Interviewer: Which surface of the target does the binder cover?

Designer: The target is a nuclear transport factor 2 family protein from Roseobacteraceae. The binder, a 72-residue helical miniprotein, lies across several loops, a helical stretch and the neighbouring strands, where aromatic side chains sit among polar and charged ones. All structures and outcomes here are computed predictions, with no laboratory measurement behind them.

Interviewer: The target sequence is: MEQRTEVVYRYIRALNESDLNTISDLFSDTVVALDPVGTKRIDGRAALLEFFKNGPFTRSIHAELEGQVRLAGNSAAFAFIAHSDGKEMHIIDVFEFDEHNQIAKLLAYWSNANVVNLD

The starting binder is: MKKYTFKDVEKVLEKAEKEKGDNSYAALWYIQGLIKNYKKGKITLEELEELIRDYIDDEDADKVIEIARKMQ

Here is the predicted structure of the unmutated complex.
């Protein structure tokens, strides 16, 4: 299994487990994140950990990978569905890796148009 | 007596997104968690303000923070 594909699997598992330690291990200390694209930029591992702690990880998330992880150059792109609070979010993420195979850039593509209310 | 709810926050973000052509509405998912933690005493008002301003412009953040302070 490709090392970068395993990083994606570990990320999805961390979402399901609200696992800040795994998030910290996977991301570069100089990571840049847009989650989602079109919101303010997050700079650095510390800020990204606060983002997860105070946002996604305040609720139960059930994340499910859709199809295969796509690898190209220094990047991985993957689709997943996140279930939380009676909603289903359809998300595409792109990771760019550094030379140590840590995630140096996170681009998350989703908006209100990609949220389905299940209630 | 007027009761502020998360619907009021949603309206601010929806209007901001329409006016700016950005993705401000998506911030609702994260801001709801921040406000819940503030109301539970897990973060201070100062922390709430700082974190909200990381997601949306100051003008919109001012409105959201005022709503959060007045929520019961």
């Amino acid at each position: 299994m490709e090392q970068r594909t395993e990083v994606v699997y570990r990320y999805i598992r961390a979402l399901n487990e609200s696992d800040l330690n795994t998030i910290s291990d996977l991301f570069s200390d100089t990571v840049v994140a847009l989650d989602p694209v079109g919101t303010k930029r997050i700079d650095g591992r510390a800020a990204l950990l606060e983002f997860f702690k105070n946002g996604p990880f305040t609720r139960s998330i059930h994340a499910e990978l859709e199809g295969q992880v796509r690898l190209a150059g220094n990047s991985a792109a993957f689709a997943f569905i996140a279930h939380s609070d009676g909603k289903e979010m359809h998300i595409i993420d792109v990771f760019e890796f550094d030379e140590h195979n840590q995630i140096a850039k996170l681009l998350a593509y989703w908006s209100n148009a990609n949220v389905v209310n299940l209630d | 007596m007027k009761k502020y709810t998360f619907k009021d926050v949603e309206k601010v973000l929806e209007k901001a997104e329409k006016e700016k052509g950005d993705n401000s509405y998506a911030a609702l998912w994260y801001i709801q968690g921040l406000i819940k933690n503030y109301k539970k005493g897990k973060i201070t008002l100062e922390e709430l303000e700082e974190l909200i301003r990381d997601y949306i412009d100051d003008e919109d953040a001012d409105k959201v923070i005022e709503i959060a302070r007045k929520m019961q």

Each trial edits the best design so far, the reference. What happens when binder aspartate 22 goes to asparagine, asparagine 23 to threonine and aspartate 54 to tyrosine?

Designer: The modelled interface deteriorates, and the binder can't be placed reliably. Its loop residue Asn23 originally hydrogen-bonds to the backbone of target Val37 and Trp110, while the aspartates only graze Gly38 and Lys40. Threonine may be too short for those bonds, but no edit is isolated.

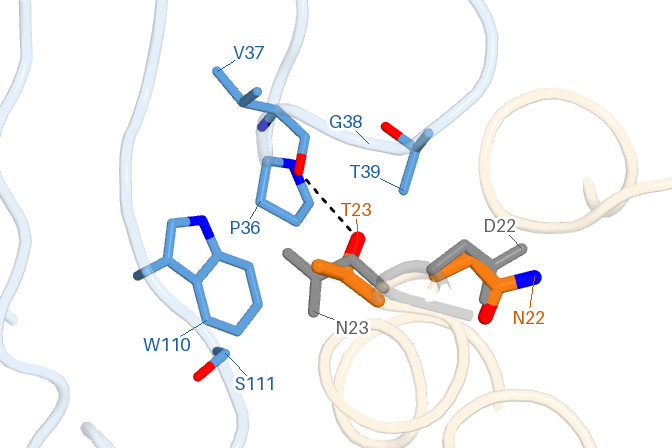
Binder asparagine 23 to threonine and aspartate 22 to asparagine near target Val37, Gly38 and Trp110, with old side chains gray, new ones orange and target residues blue. Throughout, dashed lines are the polar contacts of just the one model drawn; the text follows the consensus of the predictions, so the two can differ.

Interviewer: What about tyrosine 25 to glutamine, alanine 26 to phenylalanine and tyrosine 55 to phenylalanine?

Designer: The modelled interface worsens, leaving the pose uncertain. In the reference, Tyr25 rests against target Asn112, Tyr55 against Phe51, and Ala26 against Pro36 and Trp110. A large ring may not fit where alanine's methyl sits.

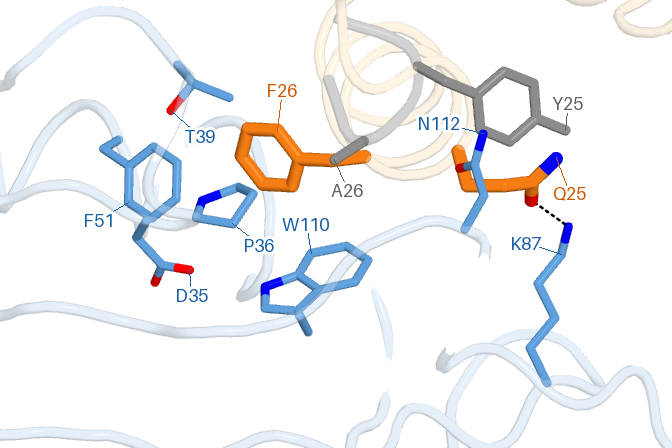
Binder alanine 26 to phenylalanine and tyrosine 25 to glutamine, with target Pro36, Trp110 and Asn112.

Interviewer: And tyrosine 25 to methionine with isoleucine 43 to leucine?

Designer: The modelled interface improves, so both edits stay. In the second helix, Met25 keeps the contact with target Asn112, and loop residue Leu43 newly brushes Asn54. Binder Trp29 gains target Gly55 and Pro56, while binder Tyr30 trades Asp35, Pro56 and Trp110 for Asn54. Flexible methionine may let the helix resettle.

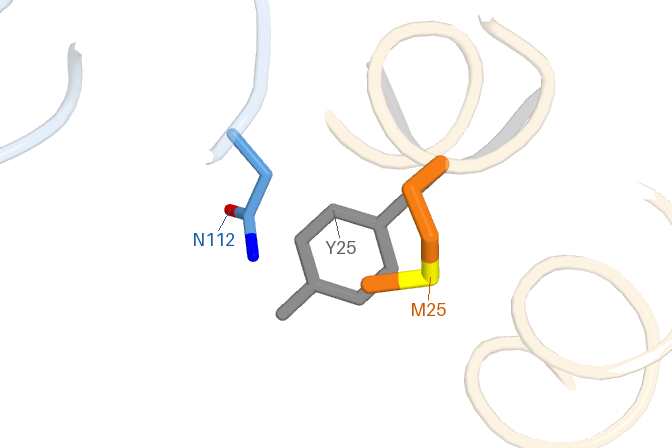
Binder tyrosine 25 to methionine beside target Asn112.

Interviewer: Tryptophan 29 to phenylalanine, with tyrosine 38 to phenylalanine?

Designer: This pair improves the modelled interface and joins the reference. Phe29 gives up target Gly55 and Ile61 but retains Pro56, Met89 and Arg59, including a backbone hydrogen bond to the arginine. A smaller ring seems sufficient for this largely nonpolar patch. Neither residue at binder position 38 engages the target consistently.

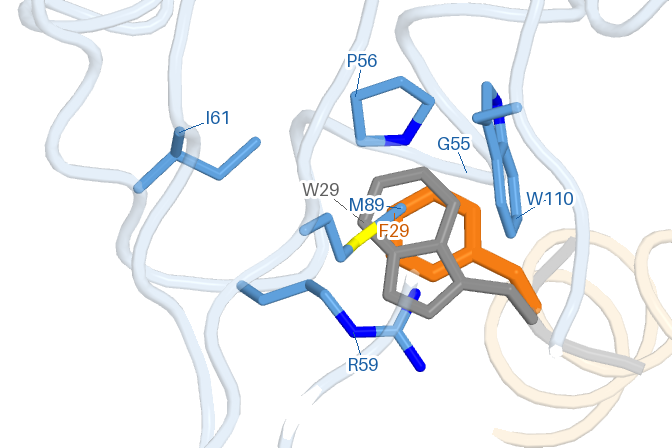
Binder tryptophan 29 to phenylalanine among target Pro56, Arg59 and Met89.

Interviewer: How about glutamate 14 to lysine and leucine 51 to lysine?

Designer: The modelled interface deteriorates. In the third helix, Lys51 turns a glancing contact into a salt bridge with target Glu50, and binder Glu17 and Ser24 gain hydrogen bonds to Asn112. However, binder Asn23 loses Val37 and Gly38, and Phe29 loses Pro56. Position 14 stays off the target, and the contacts don't identify the responsible edit.

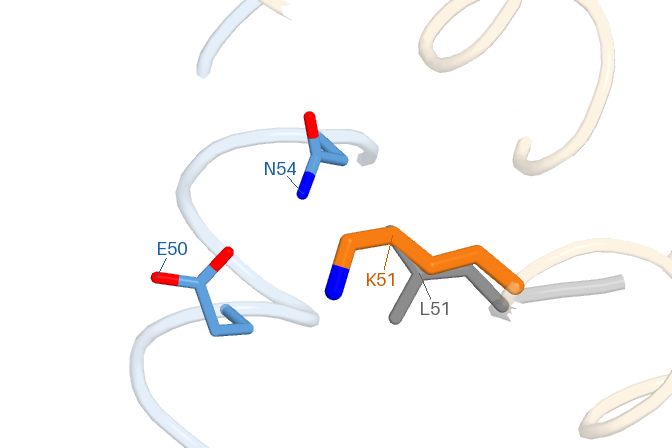
Binder leucine 51 to lysine near target Glu50 and Asn54.

Interviewer: Tyrosine 30 to phenylalanine, leucine 43 to isoleucine, leucine 51 to glutamine and isoleucine 56 to leucine?

Designer: The modelled interface deteriorates sharply. Without the hydroxyl, binder Phe30 keeps target Phe51 but swaps Asn54 and Gly55 for Pro56 and Trp110. Positions 43 and 51 still skim Asn54. Binder positions 53 and 56 lose backbone hydrogen bonds to target Lys40, and a new salt bridge there from binder Asp54 apparently can't compensate.

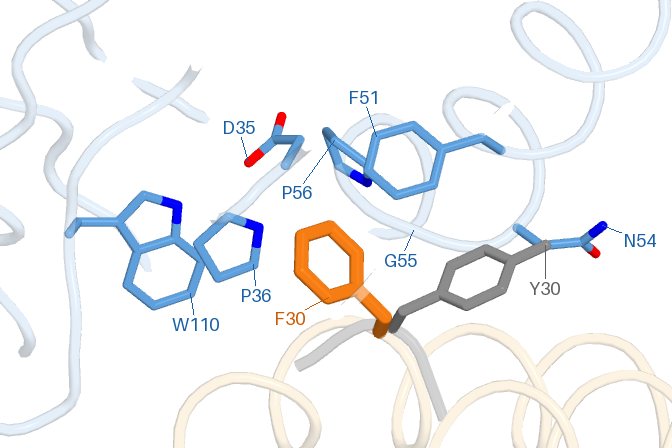
Binder tyrosine 30 to phenylalanine with target Phe51, Asn54, Pro56 and Trp110.

Interviewer: Leucine 43 to tyrosine and tyrosine 55 to phenylalanine?

Designer: A large deterioration follows, with no dependable model of the complex. In the reference, Tyr55 lies against target Thr39 and Phe51 and hydrogen-bonds to the backbone of Asp35. Phenylalanine lacks the hydroxyl for that bond, though a bulkier residue 43 near target Asn54 could also be responsible.

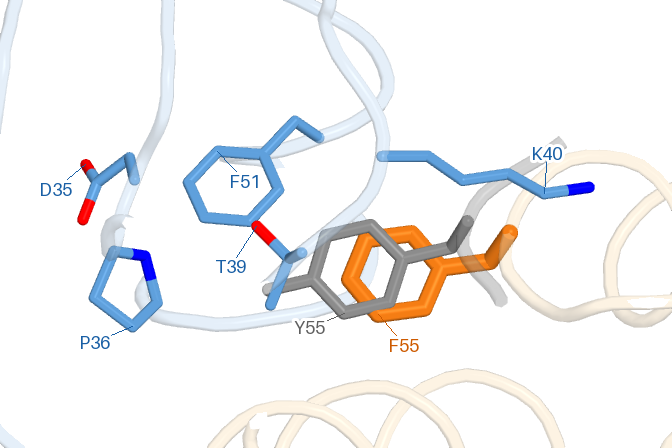
Binder tyrosine 55 to phenylalanine near target Asp35, Thr39 and Phe51.

Interviewer: What if asparagine 37 and leucine 43 both go to glutamine?

Designer: The modelled interface gets much worse. Binder Asn37 hydrogen-bonds to target Asn54 and the backbone of Lys53, whereas Gln37 merely grazes Thr58. Gln43 drifts off the target, and binder Leu34 loses its backbone bond to Asn54. Glutamine's extra carbon plausibly puts the amide at 37 out of register.

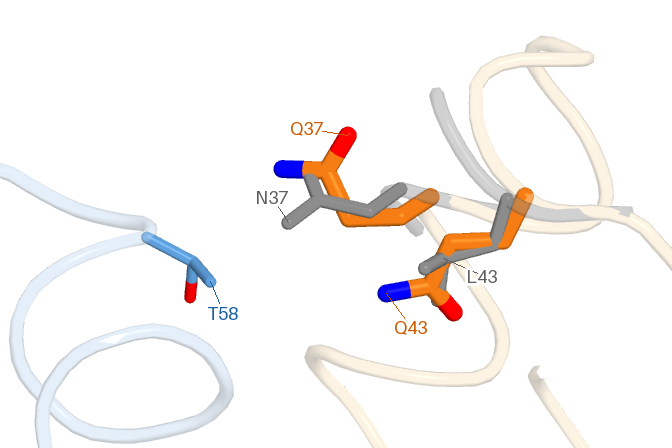
Binder asparagine 37 and leucine 43 to glutamine, with target Thr58 and the old binder laid onto the new pose.

Interviewer: Phenylalanine 29 to glycine and glutamine 32 to glutamate?

Designer: The modelled interface deteriorates substantially. Gly29 loses the ring's contacts with target Pro56 and Met89 and retains only a faint one with Arg59. Glu32 loses glutamine's light touch on that arginine. Glycine probably leaves a hollow and loosens the helix, which would fit binder Met25 and Leu34 also losing contacts.

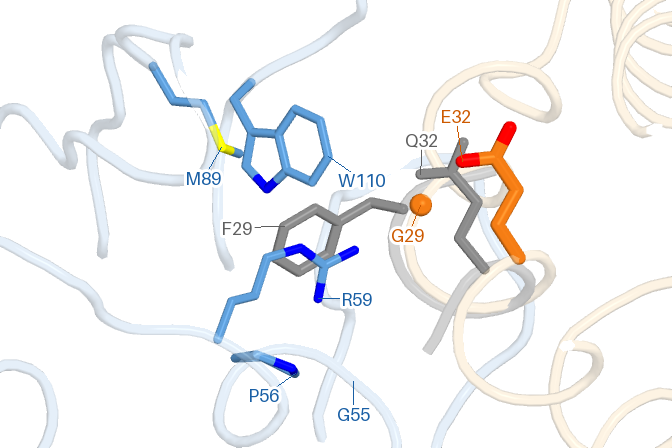
Binder phenylalanine 29 to glycine and glutamine 32 to glutamate, with target Pro56, Arg59 and Met89.

Interviewer: And glutamine 32 to glutamate with aspartate 60 to leucine and lysine 63 to glutamate?

Designer: Here the modelled interface improves, and all three edits carry forward. With Phe29 present, Glu32 forms a salt bridge with target Arg59, although binder Asn37 loses its bond to Lys53. Positions 60 and 63, in the fourth helix, stay clear of the target. The charge pairing is a plausible cause, but it isn't isolated.

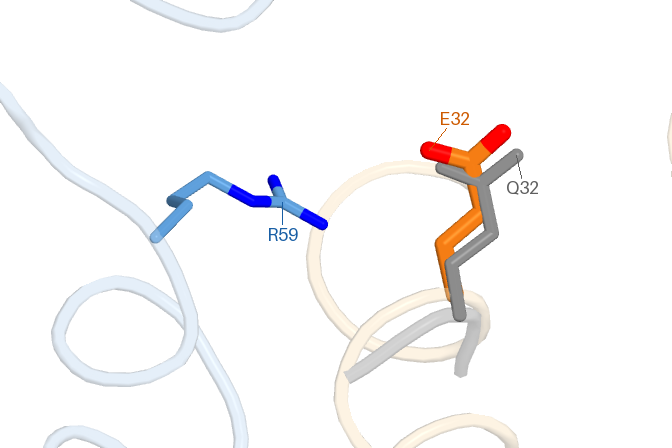
Binder glutamine 32 to glutamate beside target Arg59.

Interviewer: Alanine 26 to proline and asparagine 37 to lysine?

Designer: The modelled interface suffers badly, and no trustworthy pose emerges. Proline could crowd target Pro36 and Trp110, where alanine nestles, or distort the binder's helix. Lysine also removes the short amide that bonds to target Asn54.

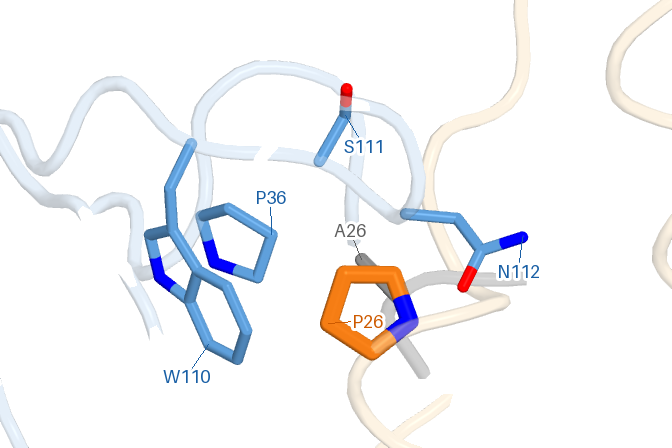
Binder alanine 26 to proline near target Pro36 and Trp110.

Interviewer: Alanine 26 to proline with asparagine 37 to glutamine?

Designer: Again the modelled interface deteriorates greatly, with the placement unresolved. The same contacts are at stake. Gln37 still allowed a pose in its earlier trial, which casts suspicion on proline, though both edits may do harm.

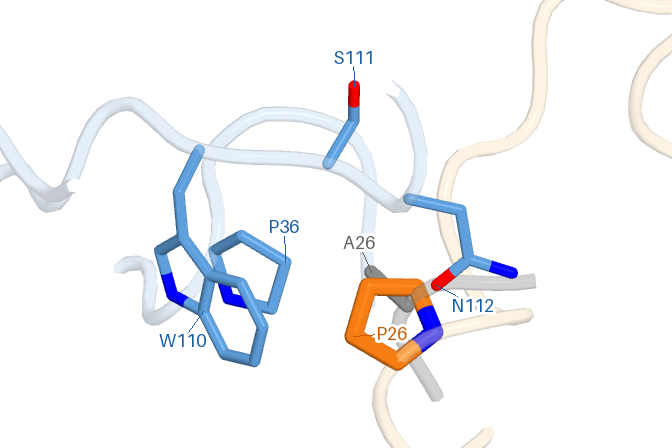
Binder alanine 26 to proline with target Pro36, Trp110 and Asn112.

Interviewer: Asparagine 23 to tyrosine, leucine 51 to valine and isoleucine 56 to methionine?

Designer: The modelled interface is far worse, and the binder finds no convincing position. Tyrosine may be too bulky where Asn23 tucks between target Gly38 and Ser111. Binder Ile56's backbone bond to Lys40 and Leu51's slight contact with Asn54 could also be disturbed.

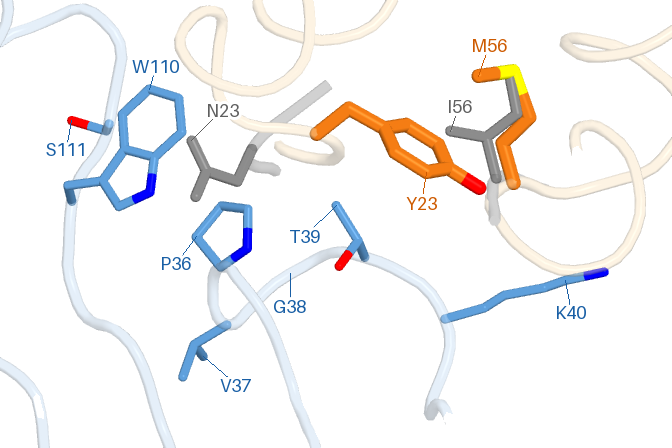
Binder asparagine 23 to tyrosine and isoleucine 56 to methionine near target Gly38, Lys40 and Ser111, with the variant laid onto the earlier design's pose.

Interviewer: Leucine 51 to methionine and aspartate 57 to glutamate?

Designer: The modelled interface is essentially unchanged, so the reference stands. Met51 leans on target Glu50 instead of brushing Asn54, and Glu57 skims Lys40 as aspartate does. Both edits preserve the chemistry of peripheral positions, which may explain the indifference.

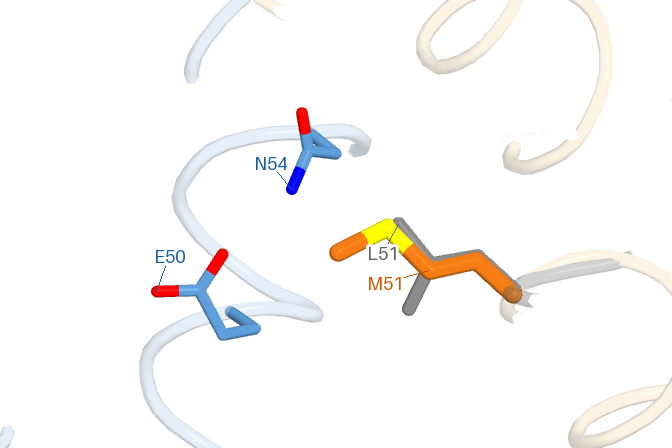
Binder leucine 51 to methionine near target Glu50 and Asn54.

Interviewer: Lysine 20 to leucine, alanine 27 to isoleucine and leucine 51 to lysine?

Designer: These improve the modelled interface and are kept. Leu20 and Ile27 don't engage the target, and Lys51 only grazes Glu50 and Asn54. Binder Asn23 exchanges Val37, Gly38 and Trp110 for Thr39, while binder Asp22 and Ser24 gain hydrogen bonds to Asn112. The hydrophobic edits may reposition this loop from within. Lys51 also appeared in a losing trial, so its own contribution is unclear.

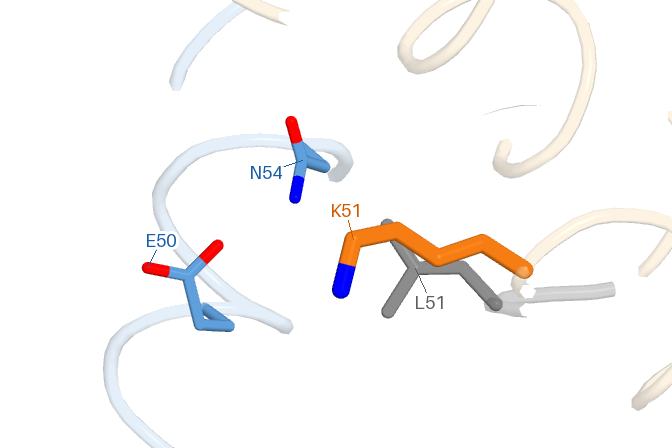
Binder leucine 51 to lysine with target Glu50 and Asn54.

Interviewer: Tyrosine 30 to aspartate and glycine 33 to alanine?

Designer: The result is a steep deterioration of the modelled interface. Tyr30 covers target Phe51, Asn54 and Gly55, whereas Asp30 scarcely reaches the first two. Ala33 presses against Gly55 and Thr58, and binder Leu34 loses its backbone bond to Asn54. A charge probably suits that aromatic patch poorly, and the added methyl may wedge the helices apart.

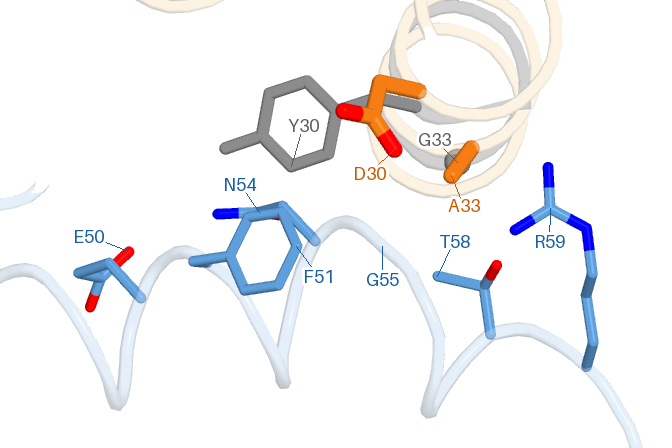
Binder tyrosine 30 to aspartate and glycine 33 to alanine, with target Phe51, Asn54, Gly55 and Thr58.

Interviewer: Leucine 13 to phenylalanine, lysine 39 to leucine, lysine 42 to glutamate and tyrosine 55 to asparagine?

Designer: The modelled interface improves, and all four are retained. Glu42 comes lightly against target Lys53, a suitable charge match, while Phe13 and Leu39 stay away from the target. Tyr55 by now only brushes target Phe51, and Asn55 gives that up, so the tyrosine is dispensable in this setting. The contacts explain little of the gain.

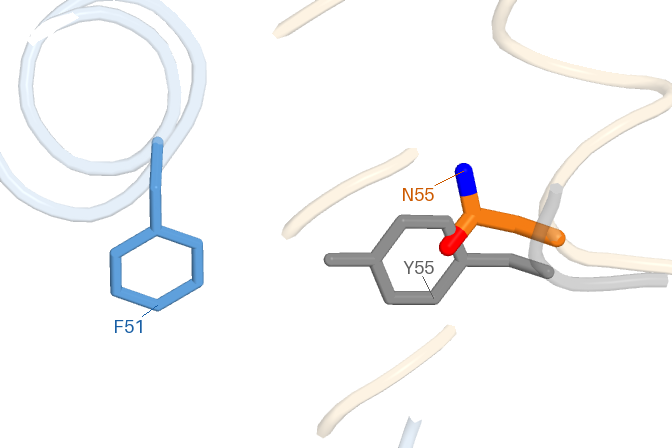
Binder tyrosine 55 to asparagine near target Phe51.

Interviewer: Which design is best overall?

Designer: That one, whose confidently modelled interface is far better than the start's. Its sequence is: MKKYTFKDVEKVFEKAEKELGDNSMAILFYIEGLIKNFLKGELTLEELEEKIRDNIDDELADEVIEIARKMQ

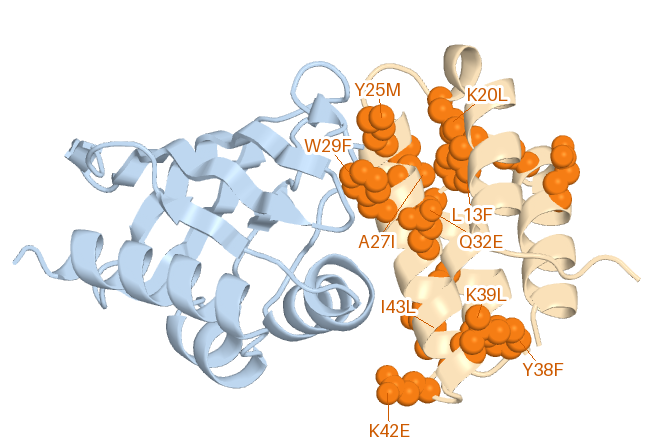
The final complex, with the target pale blue, the binder pale orange and side chains differing from the start as orange spheres.

Interviewer: What does this target want from a binder?

Designer: The predictions favor a closely fitting second helix. That means small Ala26 against target Pro36 and Trp110, aromatic Phe29 against Lys87, Met89 and Trp110, and Tyr30 over Phe51, Asn54 and Gly55. Binder Leu34 and the short amide of Asn37 hold target Asn54, while binder residues 21, 22, 24 and 25 hydrogen-bond to Asn112, largely through backbone.

Around the rim, they favor complementary charges: binder Glu32 with target Arg59, Lys36 with Asp85, Lys51 with Glu50 and Asp54 with Lys40. They disfavor designs with bulk at binder positions 23 or 26, proline at 26, no ring at 29 or 30, or a longer side chain at 37. Because the edits came in groups, each of these preferences remains an inference.